The problem at this site is to pair with an exposed strand whose side chains alternate between greasy and polar, with a positive charge among them. A binder strand can hydrogen-bond to its backbone, but its side chains must also suit both isoleucine and lysine. The target is adenosylmethionine decarboxylase, an enzyme of polyamine synthesis, and the binder is an 87-residue miniprotein. All structures and outcomes here are computed, not measured: effects on binding were predicted by evaluating interfaces that a model had generated.

Target sequence: MLTTSNLLGLHSLLTLHTLQLEKLMNLVDFASFLNQVLVDLKLEQVGEVLHEFENKSFTATFCLKESHICIHTWPEINTITTDVYLCNYSADNTEKVRVISNSIIRFFEASVVKQIEIQR

Starting binder sequence: GLPVDIDIIAISLNQVTARTVVTDDEGNVLVTIINNPVAEEPSEATQKRLIREAREEAEEDVEAYVEALRAAGEEVTYEIYFREVNQ

Predicted complex (target, then binder):
């Protein structure tokens, strides 16, 4: 059985609220922003799936060498749901999880409705 | 059982921040949850209601987490401790 000191990594789950409606409806800008954050943190992206709905809300999965980032926007209720998970297999990535989470909060100029951090 | 601390860590007349921490029997943190309920009407009545609602939501979150562990076959009990942080 793994202890928390030996668990695979930190999983951060966020429900955010923002009045910046245009950001909830601009997948391209979000993807560009996130890709730059990943570069700055030296995190290798191995793939992505991006989808924009008719109302311009979007859902996306960014596949990383060490796990993933997922996001869904809900413009009709000014809400983002997102999760950030990095495995600690090769290094302790706990702080990078928090840097990414905080960067997403700042990008959307959002307030945090709910945040859950789980050691997995 | 697992100690669960539910703390009110920030308070205003129309917003409350509750932090919930679930710890294993070795002192390691398993889960941290932040709930930030907000209301439009700033008043002492609103503040009291938000504190109650934040604690109730935190208890529901803990119950959901524990039920997920039990569904996975874990034998889990827990004890909730409520604290207020001095402002």
């Amino acid at each position: 059985m793994l202890t928390t000191s030996n668990l695979l990594g930190l999983h951060s789950l966020l429900t955010l609220h923002t009045l910046q409606l245009e950001k909830l409806m601009n997948l391209v800008d979000f993807a560009s922003f996130l890709n730059q954050v990943l570069v700055d943190l030296k995190l290798e992206q191995v793939g992505e799936v991006l989808h924009e709905f008719e109302n311009k809300s979007f859902t996306a999965t960014f596949c990383l060498k060490e796990s993933h980032i997922c996001i869904h926007t809900w413009p009709e209720i000014n809400t983002i749901t997102t999760d950030v998970y990095l495995c600690n297999y090769s290094a302790d990535n706990t702080e990078k999880v928090r840097v990414i989470s905080n960067s997403i909060i700042r990008f959307f100029e959002a307030s945090v409705v709910k945040q859950i951090e789980i050691q997995r | 059982g697992l100690p669960v601390d539910i703390d009110i860590i920030a308070i205003s007349l129309n917003q409350v921040t509750a932090r919930t921490v679930v710890t294993d029997d070795e002192g390691n943190v398993l889960v941290t949850i932040i709930n930030n309920p907000v209301a439009e009407e700033p008043s002492e009545a609103t503040q009291k209601r938000l504190i109650r609602e934040a604690r109730e939501e935190a208890e529901e979150d803990v119950e959901a987490y524990v039920e997920a562990l039990r569904a996975a076959g874990e034998e889990v009990t827990y004890e909730i401790y409520f604290r207020e942080v001095n402002q």

The site is the target strand from Val112 to Gln119. In the starting design, binder residues Leu30, Thr32, Ile34 and Asn36 formed backbone hydrogen bonds to it. Between them, Val31 lay against target Ile118, Ile33 against Ile116 and Asn35 against Lys114. The Asn36 side chain also hydrogen-bonded to the backbone of Val112, and helix residues Glu57 and Asp61 formed salt bridges with Lys114. This design was the first template.

## Candidate 1: position 31

The change was tyrosine in place of Val31, and it was predicted to be strongly damaging. Val31, in the binder's pairing strand, had rested on target Ile118. With tyrosine there, the model gave no dependable placement of the binder. The larger side chain may have fitted poorly beside its unchanged neighbours. The template stayed as it was.

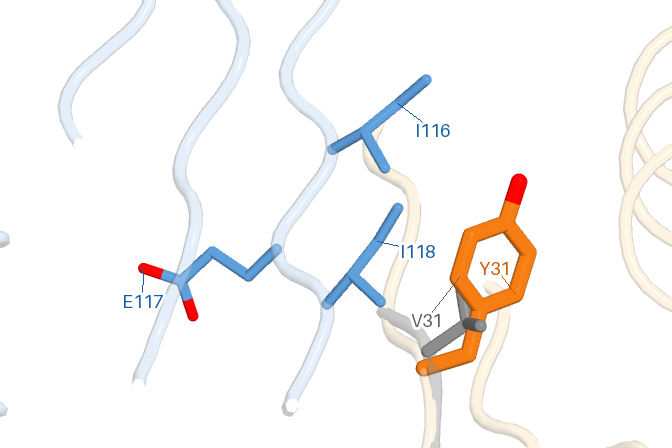
Close-up of tyrosine in place of Val31, with the old side chain gray, the new one orange and target residues Ile116, Glu117 and Ile118 blue. Dashes in these pictures mark polar contacts in a single prediction; the discussion ignores those that don't recur across predictions.

## Candidate 2: positions 29, 33, 34 and 35

This candidate carried alanine in place of Val29, leucine in place of Ile33, lysine in place of Ile34 and tyrosine in place of Asn35. The modelled interface deteriorated severely. Loop residue Val29 had only grazed target Gln119, whereas the three strand residues had met Ile116, Gln115 and Lys114. No reliable arrangement remained, and the changes cannot be judged separately. The added positive charge of Lys34, on a strand facing target Lys114, may have contributed. The template was kept.

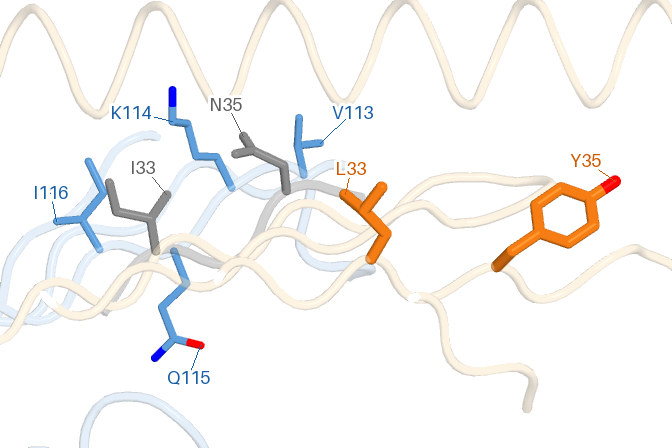
Close-up of tyrosine in place of Asn35 and leucine in place of Ile33, laid onto the earlier pose, with target residues Val113, Lys114, Gln115 and Ile116.

## Candidate 3: positions 28, 36 and 57

Histidine in place of Asn28, aspartate in place of Asn36 and lysine in place of Glu57 were together predicted to be strongly damaging. Loop residue Asn28 had no lasting target contact. Asn36, on the strand, had bonded to Val112 and Val113, and Glu57, on the helix, had paired with Lys114. The binding arrangement became uncertain. Lys57 would set like charges against each other at target Lys114, a plausible but unisolated cause. The template did not change.

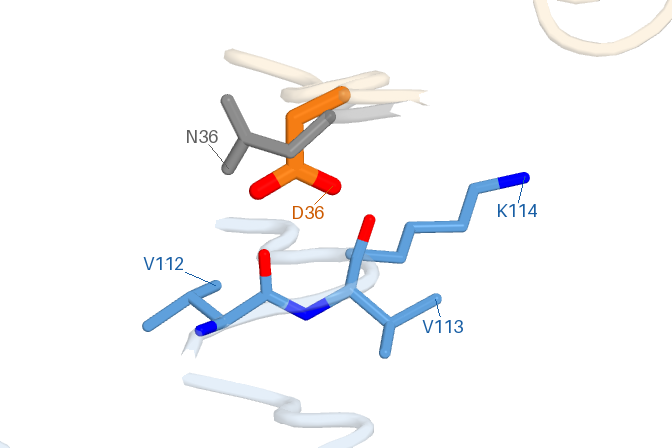
Close-up of aspartate in place of Asn36, laid onto the earlier pose, with target residues Val112, Val113 and Lys114.

## Candidate 4: position 28

Glutamate in place of Asn28 was the only change here, and a large deterioration of the modelled interface followed. This loop residue had made no steady contact with the target, yet the model lost confidence in how the binder sat. The contacts do not explain why. The template was retained.

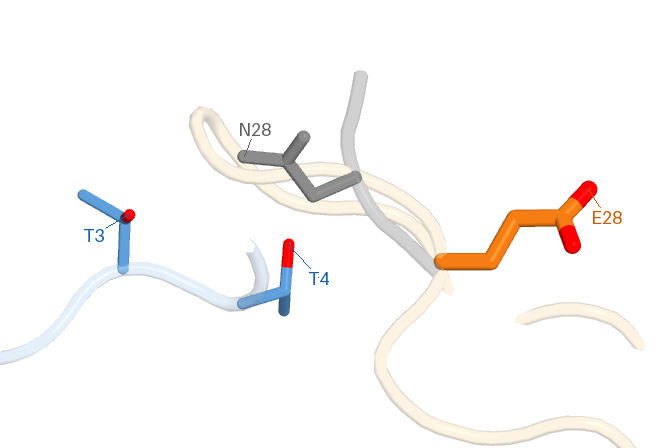
Close-up of glutamate in place of Asn28, laid onto the earlier pose, with target residues Thr3 and Thr4.

## Candidate 5: position 81

Arginine in place of Tyr81 was predicted to be tolerated, with no real difference from the template. The residue sits on another binder strand and touched no target residue steadily before or after the change. Its distance from the interface probably accounts for the small effect. Without a gain, the change was not carried forward.

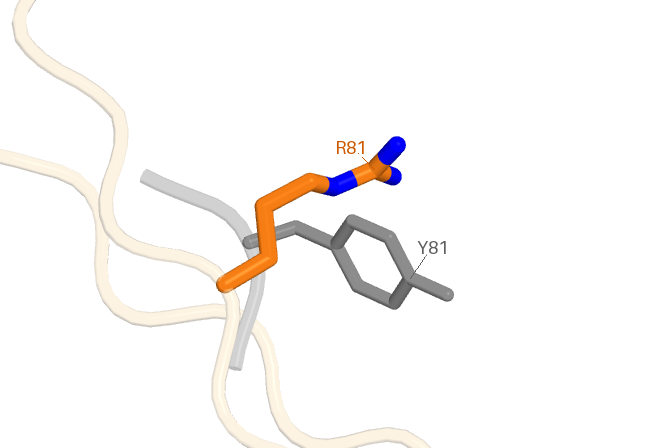
Close-up of arginine in place of Tyr81, where no target residue is close enough to be drawn.

## Candidate 6: positions 29, 31, 34 and 61

Isoleucine in place of Val29, alanine in place of Val31, leucine in place of Ile34 and glutamine in place of Asp61 made up this candidate, which was predicted to be strongly damaging. Val31 had covered target Ile118, Ile34 had bonded through its backbone to Gln115, and Asp61 had paired with Lys114; Val29 had contributed little. None of these contacts could be modelled with confidence afterwards. Glutamine lacks the charge that Asp61 offered Lys114, which may be part of the reason. The template stood.

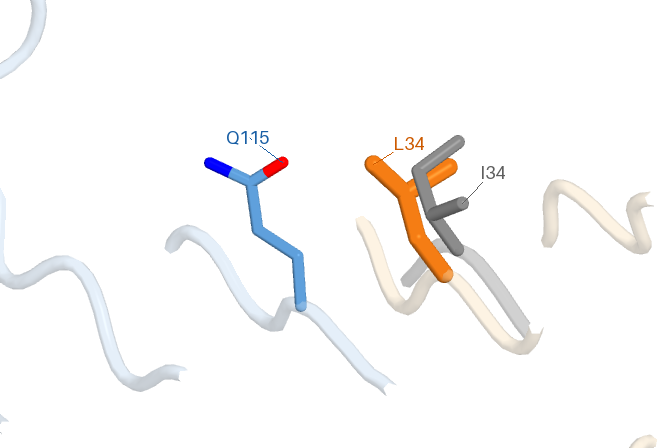
Close-up of leucine in place of Ile34, laid onto the earlier pose, with target residue Gln115.

## Candidate 7: positions 30, 33, 34 and 57

Here tryptophan replaced Leu30, methionine replaced Ile33, leucine replaced Ile34 and aspartate replaced Glu57. The modelled interface deteriorated greatly. Loop residue Leu30 and strand residue Ile34 had supplied backbone bonds to Gln119 and Gln115, Ile33 had covered Ile116, and Glu57 had paired with Lys114. Aspartate keeps the negative charge, so loss of charge is not an explanation; the contacts do not single out a culprit. The template remained in place.

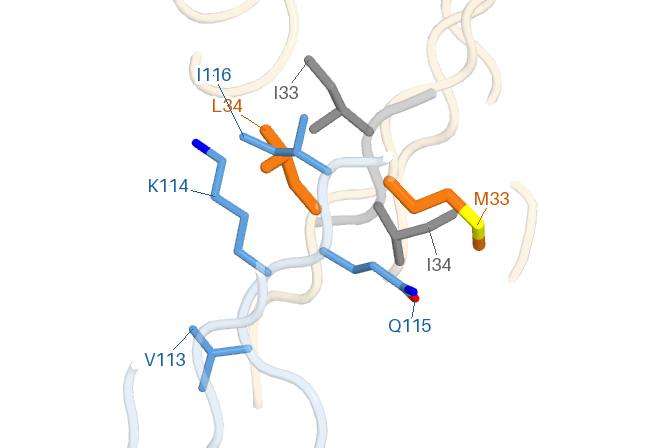
Close-up of methionine in place of Ile33 and leucine in place of Ile34, laid onto the earlier pose, with target residues Val113, Lys114, Gln115 and Ile116.

## Candidate 8: position 33

With glutamate in place of Ile33 as the sole change, a strongly damaging effect was predicted. Ile33 had set a greasy side chain against target Ile116 from the middle of the pairing strand. The model could no longer settle on a binding arrangement. A charged group is a poor partner for isoleucine, which probably explains the loss. The template was unchanged.

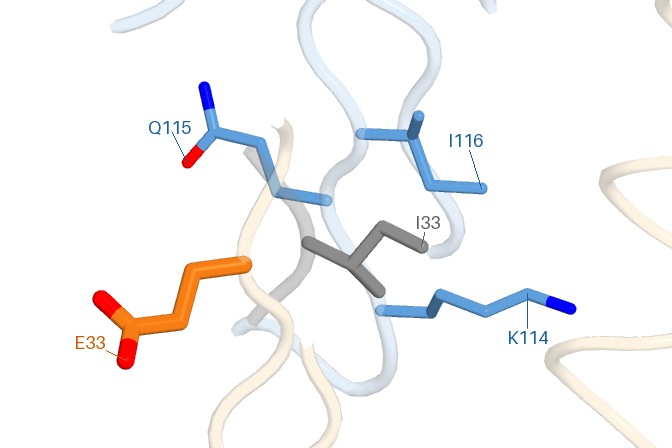
Close-up of glutamate in place of Ile33, with target residues Lys114, Gln115 and Ile116.

## Candidate 9: position 35

Arginine in place of Asn35 was predicted to be damaging, though less so than most changes before it. Both side chains lay against target Lys114, but arginine brought a second positive charge close to it. The salt bridge from binder Glu57 to Lys114 also disappeared from the model. Repulsion between like charges is the likely reason. The template was kept.

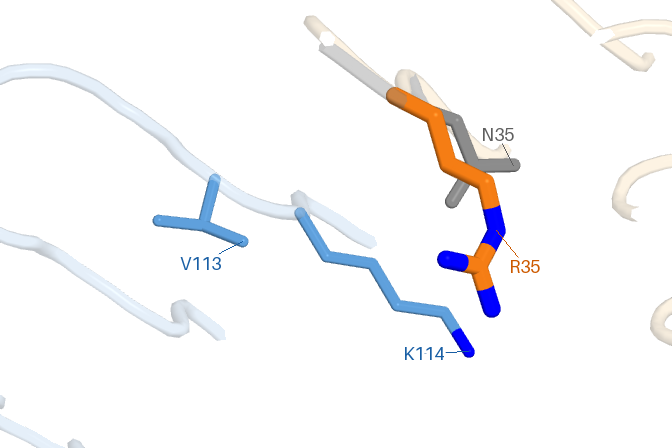
Close-up of arginine in place of Asn35, with target residues Val113 and Lys114.

## Candidate 10: positions 33, 35, 57 and 61

Leucine in place of Ile33, histidine in place of Asn35, leucine in place of Glu57 and glutamine in place of Asp61 were tested together. The prediction was strongly damaging. Ile33 had met Ile116, while the other three residues had all engaged Lys114. No trustworthy interface was left. Both acidic partners of Lys114 were gone, which may have mattered most, though the group cannot be untangled. The template carried on.

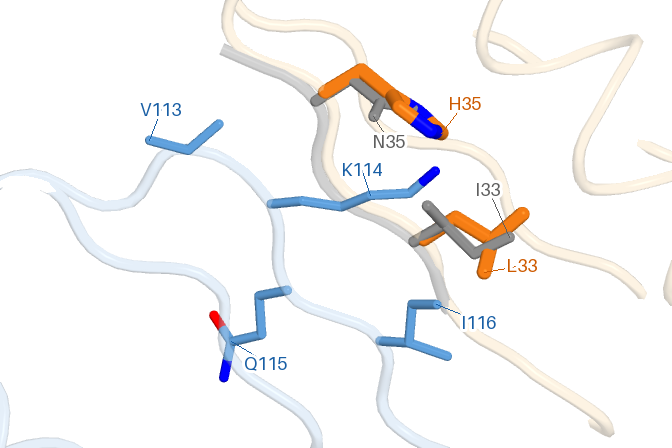
Close-up of leucine in place of Ile33 and histidine in place of Asn35, laid onto the earlier pose, with target residues Val113, Lys114, Gln115 and Ile116.

## Candidate 11: positions 30, 34 and 35

Proline in place of Leu30, threonine in place of Ile34 and aspartate in place of Asn35 gave a modelled interface that deteriorated sharply. Leu30 and Ile34 had held Gln119 and Gln115 through backbone bonds, and Asn35 had touched Lys114. The model no longer supported a definite pose. A negative charge at position 35 should suit Lys114, so simple charge matching does not explain the result. The template was not replaced.

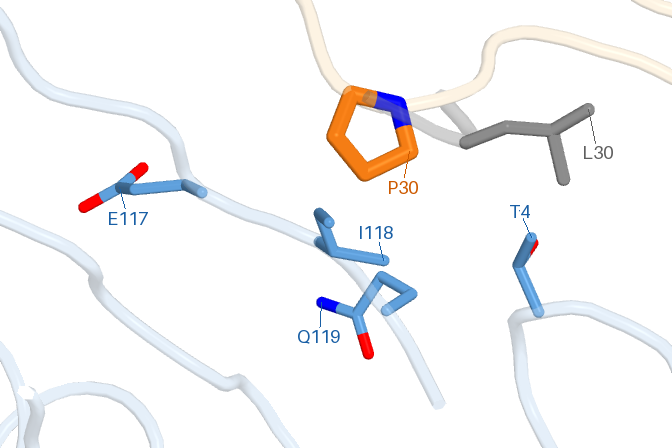
Close-up of proline in place of Leu30, laid onto the earlier pose, with target residues Thr4, Glu117, Ile118 and Gln119.

## Candidate 12: positions 26, 32, 33 and 35

Tyrosine in place of Glu26, asparagine in place of Thr32, serine in place of Ile33 and tryptophan in place of Asn35 were predicted to be damaging as a set. Tyr26, in a loop, gained contact with target Thr3, and Trp35 covered Val113 as well as Lys114. Asn32 preserved the backbone bond to Glu117, and Ser33 still touched Ile116. Serine is smaller and more polar than isoleucine, so weaker greasy contact there may have outweighed the additions. The template stayed.

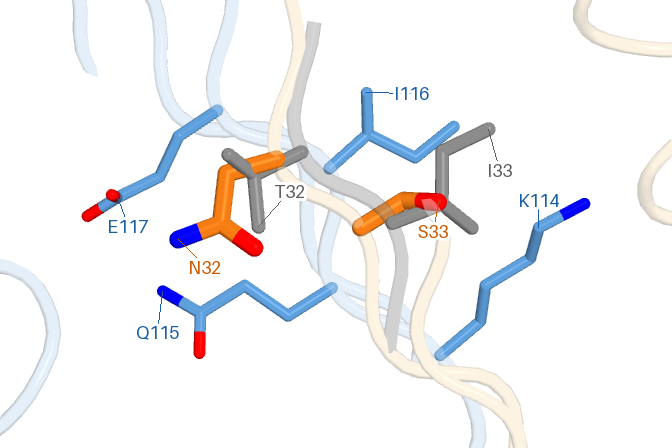
Close-up of asparagine in place of Thr32 and serine in place of Ile33, with target residues Lys114, Gln115, Ile116 and Glu117.

## Candidate 13: positions 31, 33 and 37

Tyrosine in place of Val31, valine in place of Ile33 and leucine in place of Pro37 were predicted to be advantageous together. Tyr31 reached both Ile116 and Ile118, where Val31 had met only Ile118. Val33 touched Lys114 as well as Ile116, Leu37 made no steady contact, and Asn35 lost its packing on Lys114. Tyrosine alone had failed in Candidate 1, so the smaller Val33 may have made room for it. All three changes entered the template.

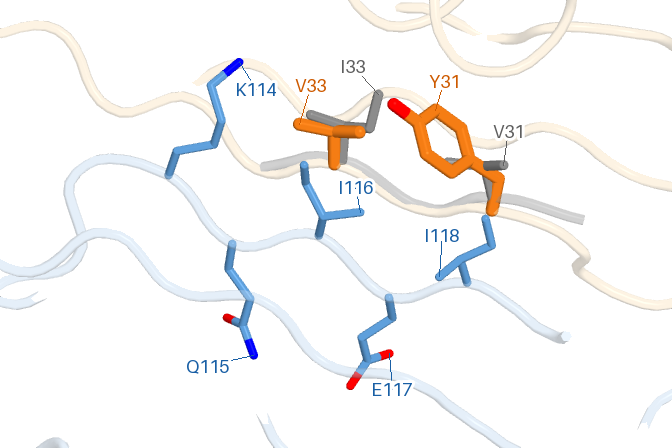
Close-up of tyrosine in place of Val31 and valine in place of Ile33, with target residues Lys114, Gln115, Ile116, Glu117 and Ile118.

## Candidate 14: position 30

Proline in place of Leu30, made on the new template, was predicted to be advantageous. The loop residue's backbone bond to target Gln119 was present before and after, so the listed contacts do not show where the gain arose. Proline had also appeared in the failed Candidate 11, but with two other changes and on the earlier template. Pro30 was carried forward.

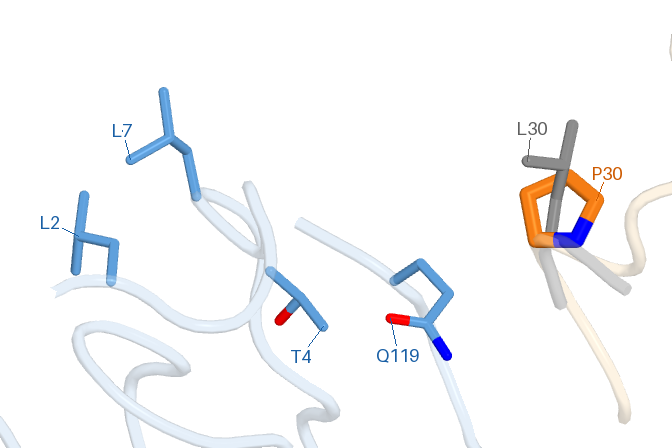
Close-up of proline in place of Leu30, with target residues Leu2, Thr4, Leu7 and Gln119.

## Candidate 15: position 42

Alanine in place of Pro42 was predicted to be tolerated, leaving the modelled interface essentially level with the template. This loop residue had no steady target contact in either form, which probably explains the neutral result. The template kept Pro42.

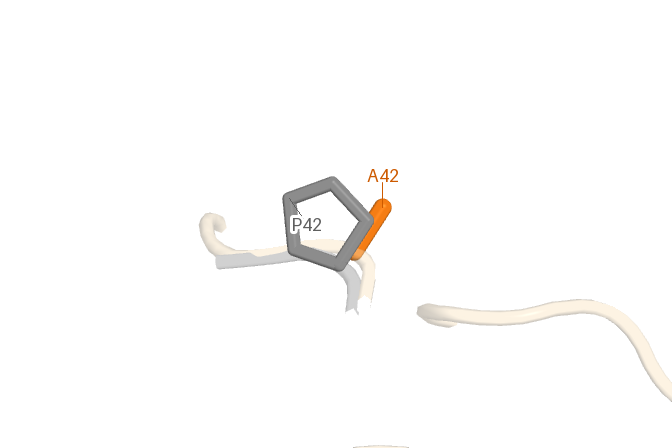
Close-up of alanine in place of Pro42, where no target residue is close enough to be drawn.

## Candidate 16: positions 30, 36 and 65

Isoleucine in place of Pro30, proline in place of Asn36 and glutamate in place of Tyr65 were jointly predicted to be strongly damaging. Pro30 had bonded to Gln119, Asn36 had bonded to Val112 and Val113, and helix residue Tyr65 had lain against Ile118. The model then offered no secure interface. Proline lacks the polar side chain that Asn36 used, one possible factor among three changes. The template was left alone.

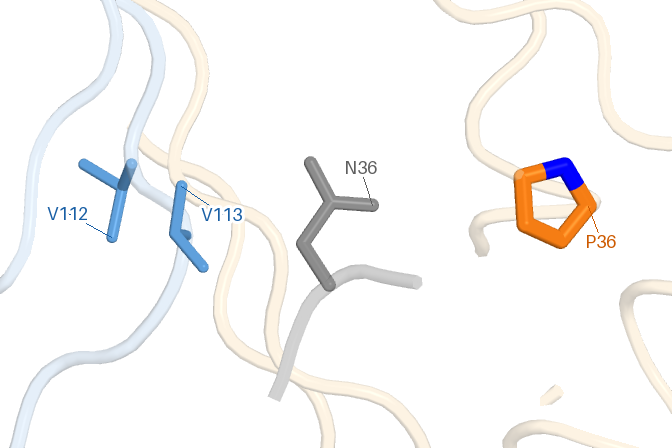
Close-up of proline in place of Asn36, laid onto the earlier pose, with target residues Val112 and Val113.

## Candidate 17: position 61

Glycine in place of Asp61 was a single change, predicted to be strongly damaging. From the helix, Asp61 had formed a salt bridge with target Lys114. Glycine has no side chain to replace it, and the binder's position became unreliable in the model. Loss of the negative charge is the likely cause. Asp61 remained in the template.

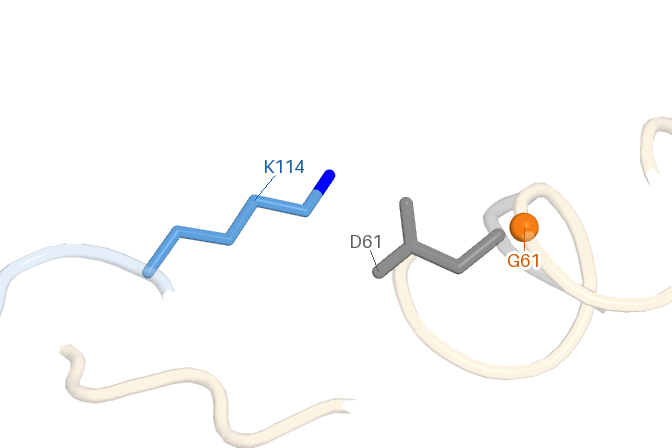
Close-up of glycine in place of Asp61, with target residue Lys114.

## Candidate 18: position 33

Isoleucine in place of Val33 restored the original residue, and the modelled interface deteriorated severely. Val33 had touched Lys114 and Ile116; Ile33 kept only Ile116, and a hydrogen bond from Asn35 to Lys114 was lost. As in Candidate 1, Tyr31 and Ile33 stood together and did poorly, perhaps because their combined bulk was too great. Val33 was retained.

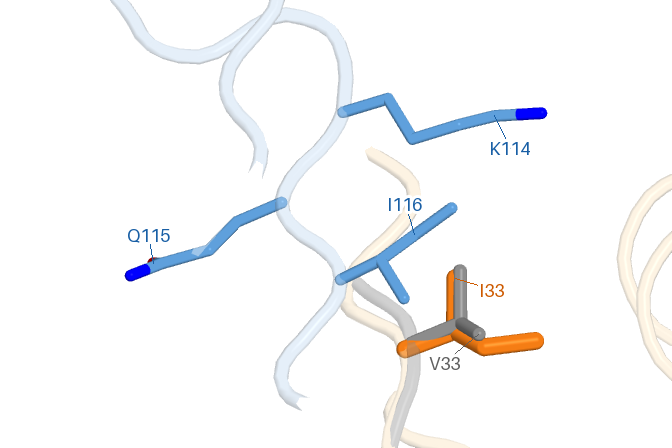
Close-up of isoleucine in place of Val33, with target residues Lys114, Gln115 and Ile116.

## Candidate 19: positions 10, 34, 35 and 47

Arginine in place of Ala10, threonine in place of Ile34, tyrosine in place of Asn35 and leucine in place of Gln47 were predicted to be advantageous as a group. Thr34 kept the backbone bond to Gln115. Tyr35 gave up the asparagine's hydrogen bond to Lys114 but lay across both Val113 and Lys114. Arg10 and Leu47 had no steady target contact. The broader aromatic surface at position 35 may have helped, although the shares are unknown. All four changes were adopted.

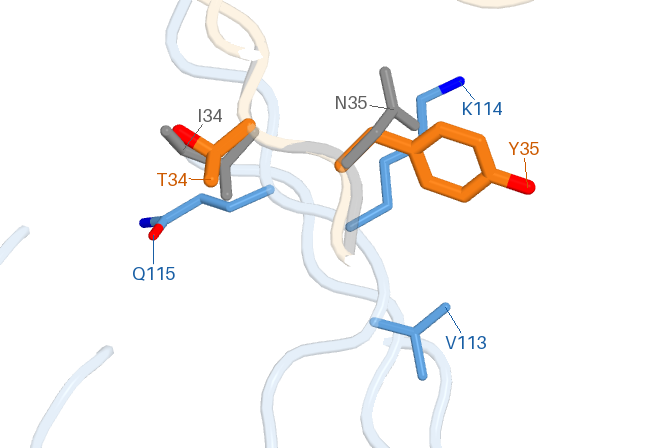
Close-up of threonine in place of Ile34 and tyrosine in place of Asn35, with target residues Val113, Lys114 and Gln115.

## The resulting design

The overall best was the template produced by Candidate 19. Its interface was modelled with confidence, and its predicted binding was far better than that of the starting design.

Final binder sequence: GLPVDIDIIRISLNQVTARTVVTDDEGNVPYTVTYNLVAEEPSEATLKRLIREAREEAEEDVEAYVEALRAAGEEVTYEIYFREVNQ

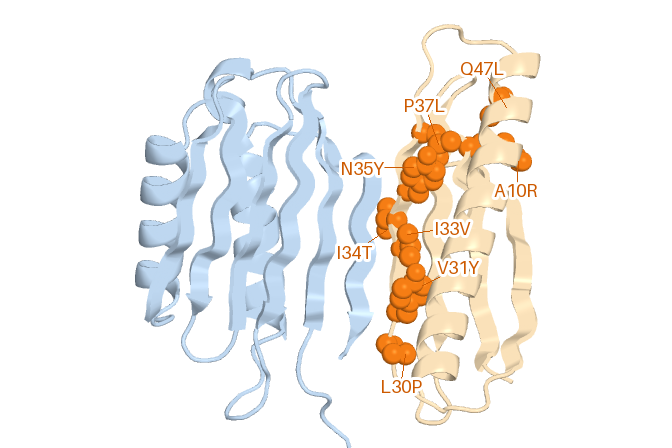
The whole final complex, with the target pale blue, the binder pale orange and the side chains that differ from the start shown as orange spheres.

## What this target wants from a binder

The predictions favored a binder strand that keeps its backbone bonds along the target strand, through positions 30, 32, 34 and 36. Proline at position 30 helped on the later template. Threonine at 34 was compatible with the best design, though it also appeared in a failed group. Asparagine at 36 was worth keeping for its additional side-chain bond to Val112; both groups that replaced it failed.

Positions 31 and 33 faced Ile116 and Ile118 and called for greasy or aromatic side chains chosen as a pair. Tyr31 did well with Val33 and poorly with Ile33 on both templates tried. Glutamate at 33 was damaging by itself.

Lys114 favored negative charge from the helix and a broad, uncharged neighbour on the strand. Asp61 was essential in the model when tested alone, and Glu57 supplied a second salt bridge. Tyr35 belonged to the best design but also to an early failure, so its value may depend on its surroundings; arginine there was damaging. Tyr65 added contact with Ile118, but its importance was never isolated.

The main things to avoid were positive charge near Lys114, charge facing Ile116 and excess bulk across positions 31 and 33. Positions 42 and 81 tolerated the changes tried, but lack of contact did not guarantee freedom: glutamate at position 28 was strongly damaging for reasons the contacts do not reveal.